# Reading the interface of a minibinder, one variant at a time

Our target was the Ig-like C2-type domain of human pregnancy-specific beta-1-glycoprotein 3.

Target sequence: PKPSISSSNLYPREDMEAVSLTCDPETPDASYLWWMNGQSLPMTHSLQLSKNKRTLFLFGVTKYTAGPYECEIRNPVSASRSDPVTLN

Starting binder: SKEEEENRKLQKKVIKVLEELLNDEDFKKVPKKHRSQMKFILDFLKEKNEEKPLSRRHIKSMIKMIIFRLRKLKVKALDKYIKKFEKILNQ

Co-folded model of the target and the binder:
């Protein structure tokens, strides 16, 4: 089954509230990876991951950080990537 | 540093109110999806508080996200938490 991304707010106002993106479903013993614009997630102060990497927190969404975002659920034998989500 | 210490104190205030919210009997009646999302925020803030707190600006962004989510629930009994978060936001 393909993971999906849920967002706290698909229509954030620029420089207002933080937005969280969560990779669903919760998958025990799996790892989570995130992609932005088809590339690995850049390490910035505005993009921070929870310890288990399942939730991505976006501090100040701009046109440059609107996405698209994808998450991937991976275990030793398989990997499955979500459809992309773009914030508006 | 002094700024970091002040941010840590502010972040602890947010953590405390979130803990109160998650233990609130009226909030426990809210669908699991919304309770889980608040738990994720709490866990994240606790993780950051152990090493290096979020900046003041990021803490305020998180408070705004929490208030936004609480307002969408439209549960009057939870308005007291919105007021507590707003008080922290204005510090």
């Amino acid at each position: 089954p393909k993971p999906s991304i849920s967002s706290s707010n698909l229509y954030p106002r620029e420089d207002m509230e933080a937005v969280s993106l969560t990779c669903d479903p919760e998958t025990p013993d799996a790892s989570y990876l995130w992609w932005m614009n088809g590339q690995s997630l850049p390490m910035t102060h505005s993009l921070q991951l929870s310890k288990n990497k399942r939730t991505l927190f976006l501090f100040g969404v701009t046109k440059y950080t609107a996405g698209p975002y994808e998450c991937e659920i991976r275990n030793p034998v398989s990997a499955s990537r979500s459809d992309p989500v773009t914030l508006n | 540093s002094k700024e970091e210490e002040e941010n840590r104190k502010l972040q602890k205030k947010v953590i405390k109110v979130l803990e109160e919210l998650l233990n609130d009997e009226d909030f426990k009646k809210v669908p699991k999806k919304h309770r889980s999302q608040m738990k994720f925020i709490l866990d994240f803030l606790k993780e950051k508080n152990e090493e290096k707190p979020l900046s003041r600006r990021h803490i305020k962004s998180m408070i705004k996200m929490i208030i936004f989510r609480l307002r969408k629930l439209k549960v009057k009994a939870l308005d007291k938490y919105i007021k507590k978060f707003e008080k922290i936001l204005n510090q």

Every structure here was predicted, and every effect came from comparing computed interfaces, with nothing measured.

## Helices 3 and 4 against the target's loops and strands

We began with p.Ser61Met, in binder helix 4, and one would have expected it to bind about as tightly as the starting design. Serine rested against target Ala18, and their backbones shared a hydrogen bond. Methionine kept both interactions and also reached target Met16, Glu17 and Phe59. The wider contact brought no evident benefit, so the start remained our working design.

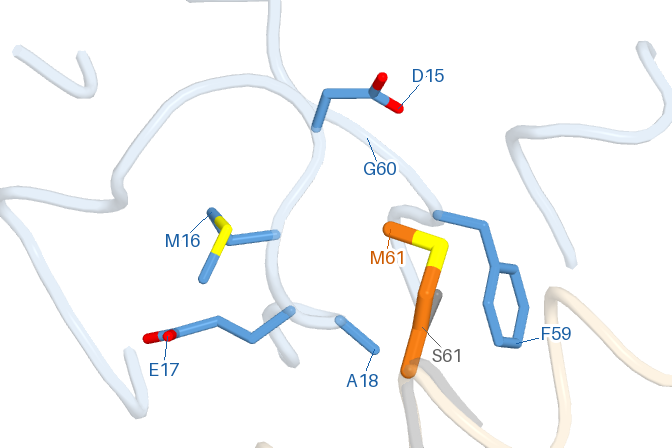
Binder p.Ser61Met, with the old side chain in gray, the new one in orange, and target residues including Met16, Glu17, Ala18 and Phe59 in blue. These views use one predicted model apiece and draw its polar contacts as dashes; a bond that most other predictions lack is treated as absent in the text.

As a variant of the working design, p.Phe40Leu in helix 3 was a stronger predicted binder. Both side chains only grazed target Thr22, Arg54, Thr55 and Phe57. Nearby, however, binder Gln37 gained a hydrogen bond to target Thr22, and binder Phe44 met target Ser50. Perhaps the smaller leucine let its neighbours settle against the target. It was carried forward.

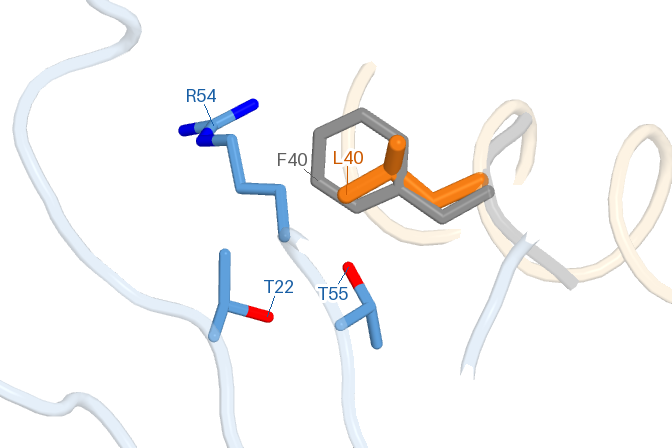
Binder p.Phe40Leu beside target Thr22, Arg54 and Thr55.

In our screen, p.Arg69Gln in helix 4 was predicted to strengthen binding. Arginine had leaned on target Ser8, whereas glutamine hydrogen-bonded to that residue's backbone. A shorter, neutral side chain may have suited this loop better than a long, charged one. Although binder Gln37 lost its bond to target Thr22, glutamine joined the working design.

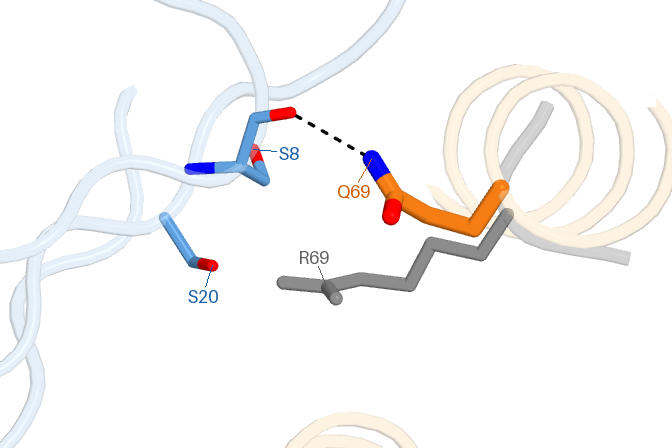
Binder p.Arg69Gln with target Ser8 and Ser20.

One would have expected the variant next door, p.Phe68Tyr, to bind about as tightly as the working design. Either ring lay against target Asn9, and tyrosine's added hydroxyl found no hydrogen-bond partner on the target. Phenylalanine stayed.

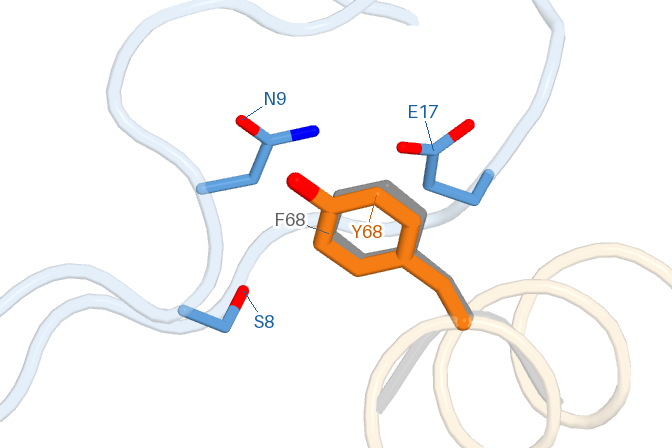
Binder p.Phe68Tyr near target Ser8, Asn9 and Glu17.

Over in helix 3, p.Glu47Asp was modelled as a roughly equally effective binder. Glutamate touched target Lys51 and hydrogen-bonded to its backbone. Aspartate, with the same charge but one carbon shorter, kept the touch without the bond, while binder Lys64 slipped off target Met16. That hydrogen bond thus seemed dispensable, at least with an acidic residue here. The working design was unchanged.

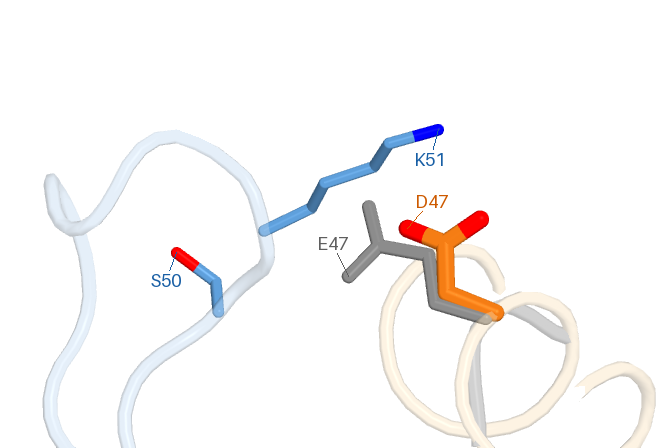
Binder p.Glu47Asp opposite target Ser50 and Lys51.

## Around the target's Phe57 and Phe59

The double replacement p.Leu54Ser/p.Phe68Asn was predicted to leave binding essentially unchanged. In the binder loop before helix 4, leucine had rested on target Phe59, and serine found no lasting partner. Position 68 traded packing on target Asn9 for contact and a hydrogen bond with target Glu17. Elsewhere, binder Met65 reached target Ser8, and binder Phe44 left target Ser50. Gains may have offset losses, or neither position mattered much. Neither replacement was kept.

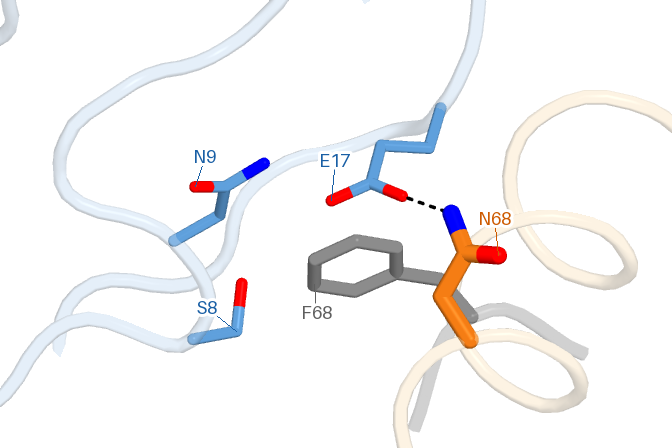
Binder p.Phe68Asn with target Ser8, Asn9 and Glu17.

One would have expected p.Met62Asn, compared with the working design, to bind far more weakly. From helix 4, methionine had lain across target Phe57 and Phe59, a flexible, oily chain against aromatic rings. The variant could not be placed reliably on the target, so we had no new contacts to read. Plausibly, a short polar amide was a poor cover for those rings. Methionine stayed.

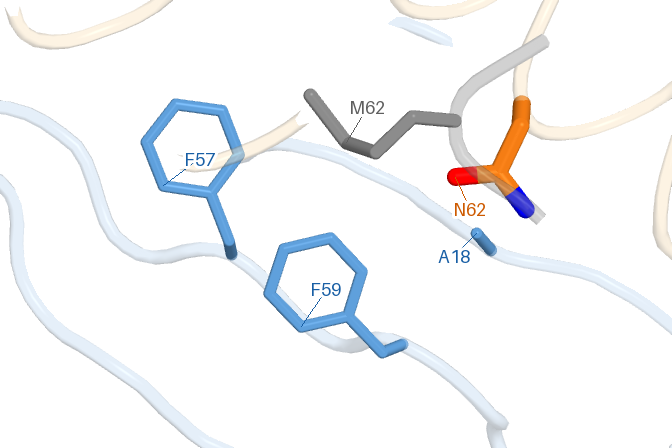
Binder p.Met62Asn with target Ala18, Phe57 and Phe59.

As a variant of the working design, p.Leu40Ala/p.His58Ile was a far weaker predicted binder. Alanine settled on target Thr55, which leucine had only brushed. In helix 4, histidine had spanned target His45 and Phe59, while isoleucine held only Phe59.

Binder Met65 gained target Ser8, but binder Phe44 and Leu54 lost target Ser50 and Phe59, respectively, and the backbone bond from binder Ser61 to target Ala18 disappeared. This suggested a shift in how the binder sat, which we could not pin on either replacement. Both were dropped.

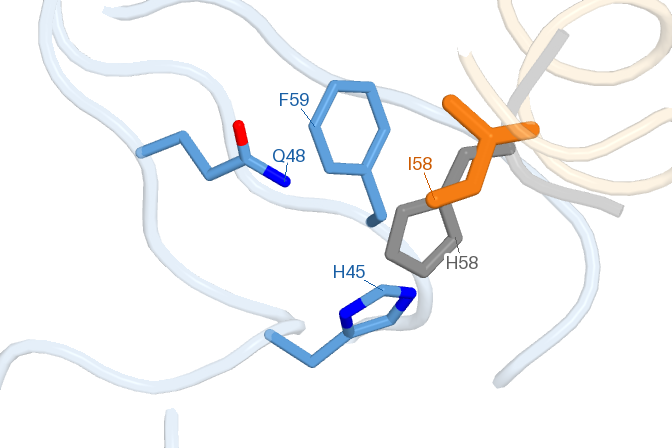
Binder p.His58Ile among target His45, Gln48 and Phe59.

In our screen, p.His58Trp was predicted to weaken binding greatly. Tryptophan hydrogen-bonded to the backbone of target His45 and spread over target Ser46, Gln48, Phe57, Leu58 and Phe59. But consider its neighbours: binder Phe44, Leu54 and Met62 all lost target Phe59, which met binder Arg57 and Ser61 instead. The bulky ring apparently won its own contacts at the expense of the surrounding hydrophobic packing. Histidine stayed.

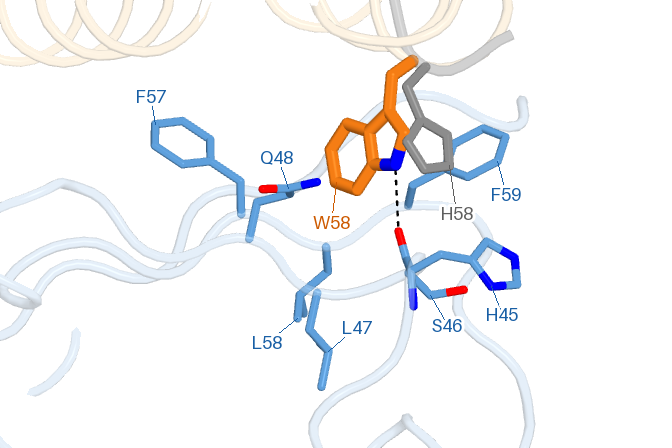
Binder p.His58Trp with target His45, Ser46, Gln48, Phe57 and Phe59.

One would have expected p.His58Lys/p.Lys64Arg to bind about as tightly as the working design. Lysine at 58 kept contact with target Phe59 and hydrogen-bonded to the backbone of target His45. Farther along helix 4, arginine preserved the packing on target Met16 and Glu17 and added a bond to the Met16 backbone. Binder Met65 also reached target Ser8. A slender lysine may have bridged the same gap as histidine without crowding its neighbours, though arginine could have masked a cost. The pair was not adopted.

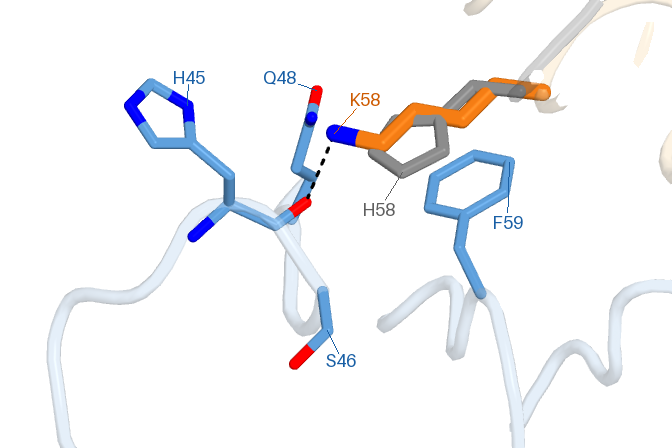
Binder p.His58Lys beside target His45, Ser46, Gln48 and Phe59.

Also in helix 4, p.Met65Phe was computed to be a far weaker binder. Methionine had nestled against target Ala18, Val19 and Phe57, whereas phenylalanine lay against target Ser8 and Glu17. Binder Ser61 lost both its packing and its backbone bond with target Ala18, and binder Phe44 lost target Ser50.

New packing, from binder Leu40 onto target Thr55 and Phe57 and from binder Lys48 onto target Gln48, did not compensate. The rigid ring probably could not fit where methionine had, and the working design stood.

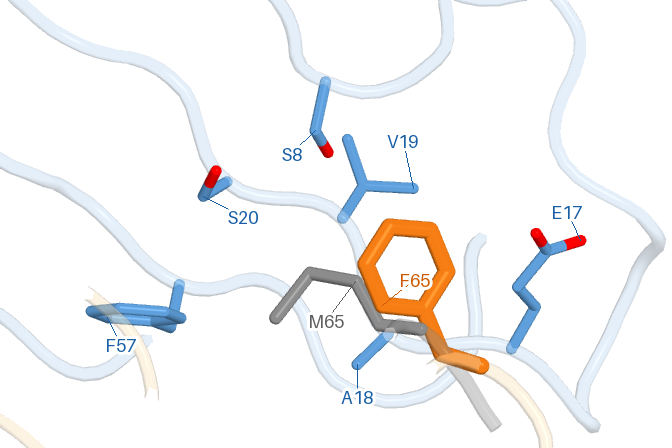
Binder p.Met65Phe with target Ser8, Glu17, Ala18, Val19 and Phe57.

## From the target's Lys51 loop across to its Ala18 loop

The pair p.Glu47Val/p.His58Ile was predicted to weaken binding sharply. Valine scarcely reached target Lys51 and could not make glutamate's side-chain hydrogen bond. Isoleucine again kept target Phe59 but lost His45, and again binder Phe44 and Leu54 came away from target Ser50 and Phe59. The repetition cast suspicion on isoleucine, but it was never tested alone. Neither replacement went forward.

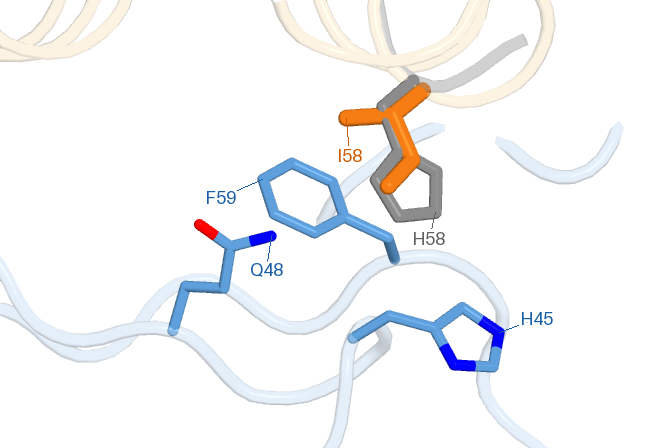
Binder p.His58Ile facing target His45, Gln48 and Phe59.

One would have expected p.Ile41Val, in helix 3, to bind about as tightly as the working design. Both residues merely skimmed target Phe57, so trimming a methyl group presumably removed little. Binder Met65 and Gln69 gained packing on target Ser8, while binder Lys64 lost target Met16. Valine was not kept.

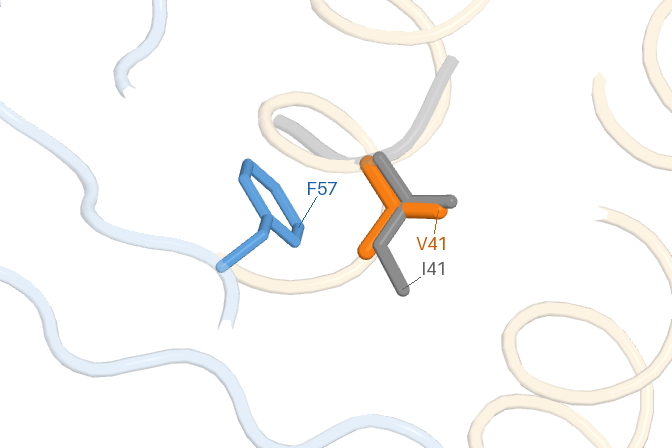
Binder p.Ile41Val next to target Phe57.

As a variant of the working design, p.Glu47Val/p.Gln69Arg was a far weaker predicted binder. It removed the side chains that had bonded to the target backbone at Lys51 and Ser8, and no trustworthy arrangement of the complex emerged. Restoring arginine undid an earlier gain, and valine may have added to the cost, but we could not apportion the loss. Both were set aside.

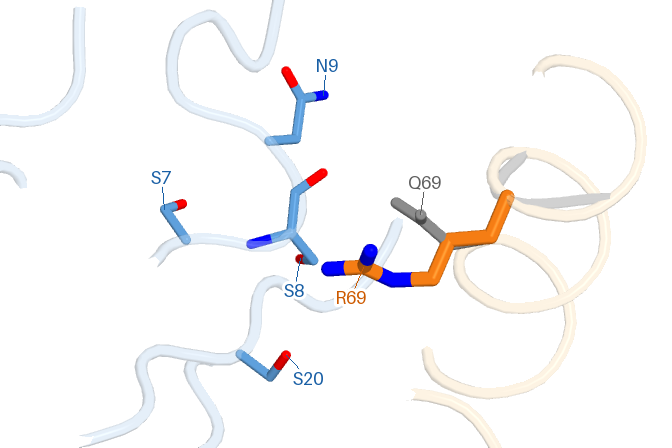
Binder p.Gln69Arg, laid onto the earlier design's pose, near target Ser7, Ser8, Asn9 and Ser20.

In our screen, p.Ile41Thr/p.Ser61Met was predicted to strengthen binding. Threonine, like isoleucine, only grazed target Phe57. In this working design, binder Ser61 touched target Glu17 and Ala18 and bonded to the backbones of target Met16 and Ala18. Methionine gave up the Met16 bond, kept the Ala18 bond, and stretched across target Asp15, Met16, Glu17, Ala18 and Phe59.

Meanwhile, binder Met65 gained target Ser8 and Ser20, binder Gln69 exchanged its bond to Ser8 for packing, and binder Lys64 lost target Met16. Recall that methionine alone had made little difference in the starting design. The benefit could therefore have come from threonine, from the pairing, or from the changed background. Both replacements entered the working design.

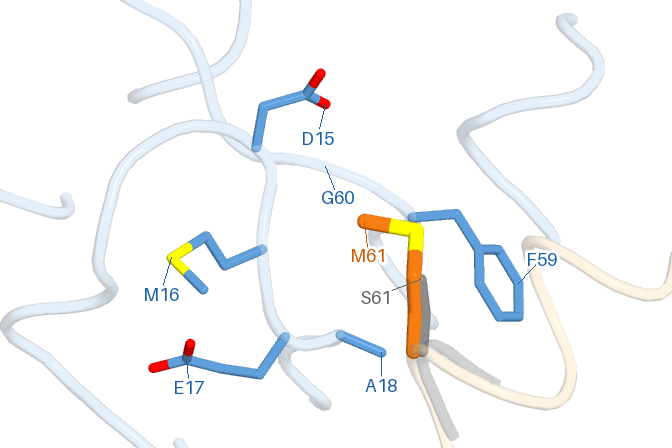
Binder p.Ser61Met against target Asp15, Met16, Glu17, Ala18 and Phe59.

One would have expected p.Glu47Arg/p.Lys64His to bind more weakly than this new working design. Arginine still touched target Lys51, but the hydrogen bond moved to the backbone of target Leu49, and binder Phe44 lost target Leu49 and Ser50. Histidine kept lysine's contact with target Glu17 and added Met16. A positive charge beside target Lys51 may have been unfavourable, although the replacements were not separated. Neither was retained.

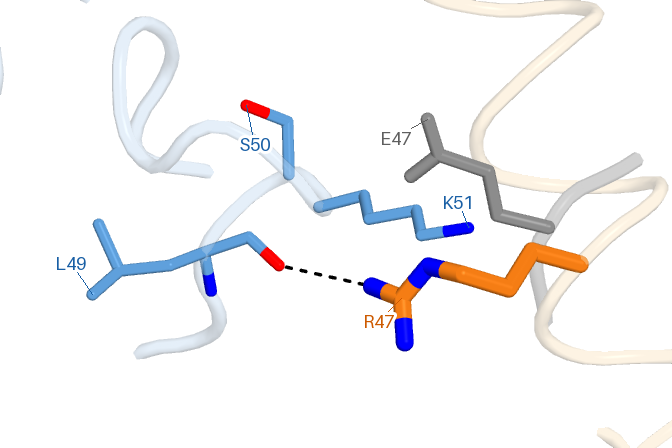
Binder p.Glu47Arg beside target Leu49, Ser50 and Lys51.

## The interface as a whole

The best design of the series carried p.Phe40Leu/p.Ile41Thr/p.Ser61Met/p.Arg69Gln. It was predicted to bind far better than the start, with a confidently modelled interface.

Final binder: SKEEEENRKLQKKVIKVLEELLNDEDFKKVPKKHRSQMKLTLDFLKEKNEEKPLSRRHIKMMIKMIIFQLRKLKVKALDKYIKKFEKILNQ

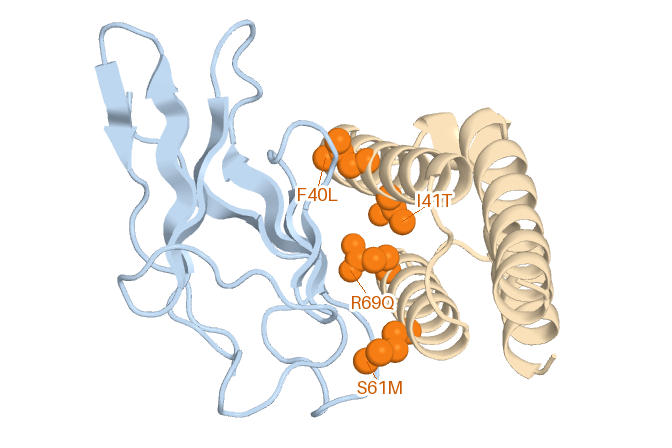
The whole final complex, with the target in pale blue, the binder in pale orange, and side chains that differ from the start as orange spheres.

So what did this target want? The predictions favored hydrophobic cover for target Phe57 and Phe59, supplied by an aromatic Phe44 and flexible methionines at binder positions 62 and 65. At binder position 58, they favored a polar side chain that reached target His45 without disturbing that cover: histidine, or perhaps lysine.

Around this centre, they favored leucine at binder position 40, neutral glutamine at 69, and threonine at 41 together with methionine at 61, while either acidic residue served at 47. Binder Arg57 formed a salt bridge with target Asp15, and binder Lys48 a hydrogen bond with target Gln48, though these, like Phe44, were never varied. Binder positions 54 and 68 appeared more forgiving.

The predictions argued against a short polar residue at 62, tryptophan at 58 and phenylalanine at 65, and, from paired replacements only, against isoleucine at 58 and valine or arginine at 47. Above all, they favored side chains that fitted while leaving their neighbours seated on the target's aromatic patch.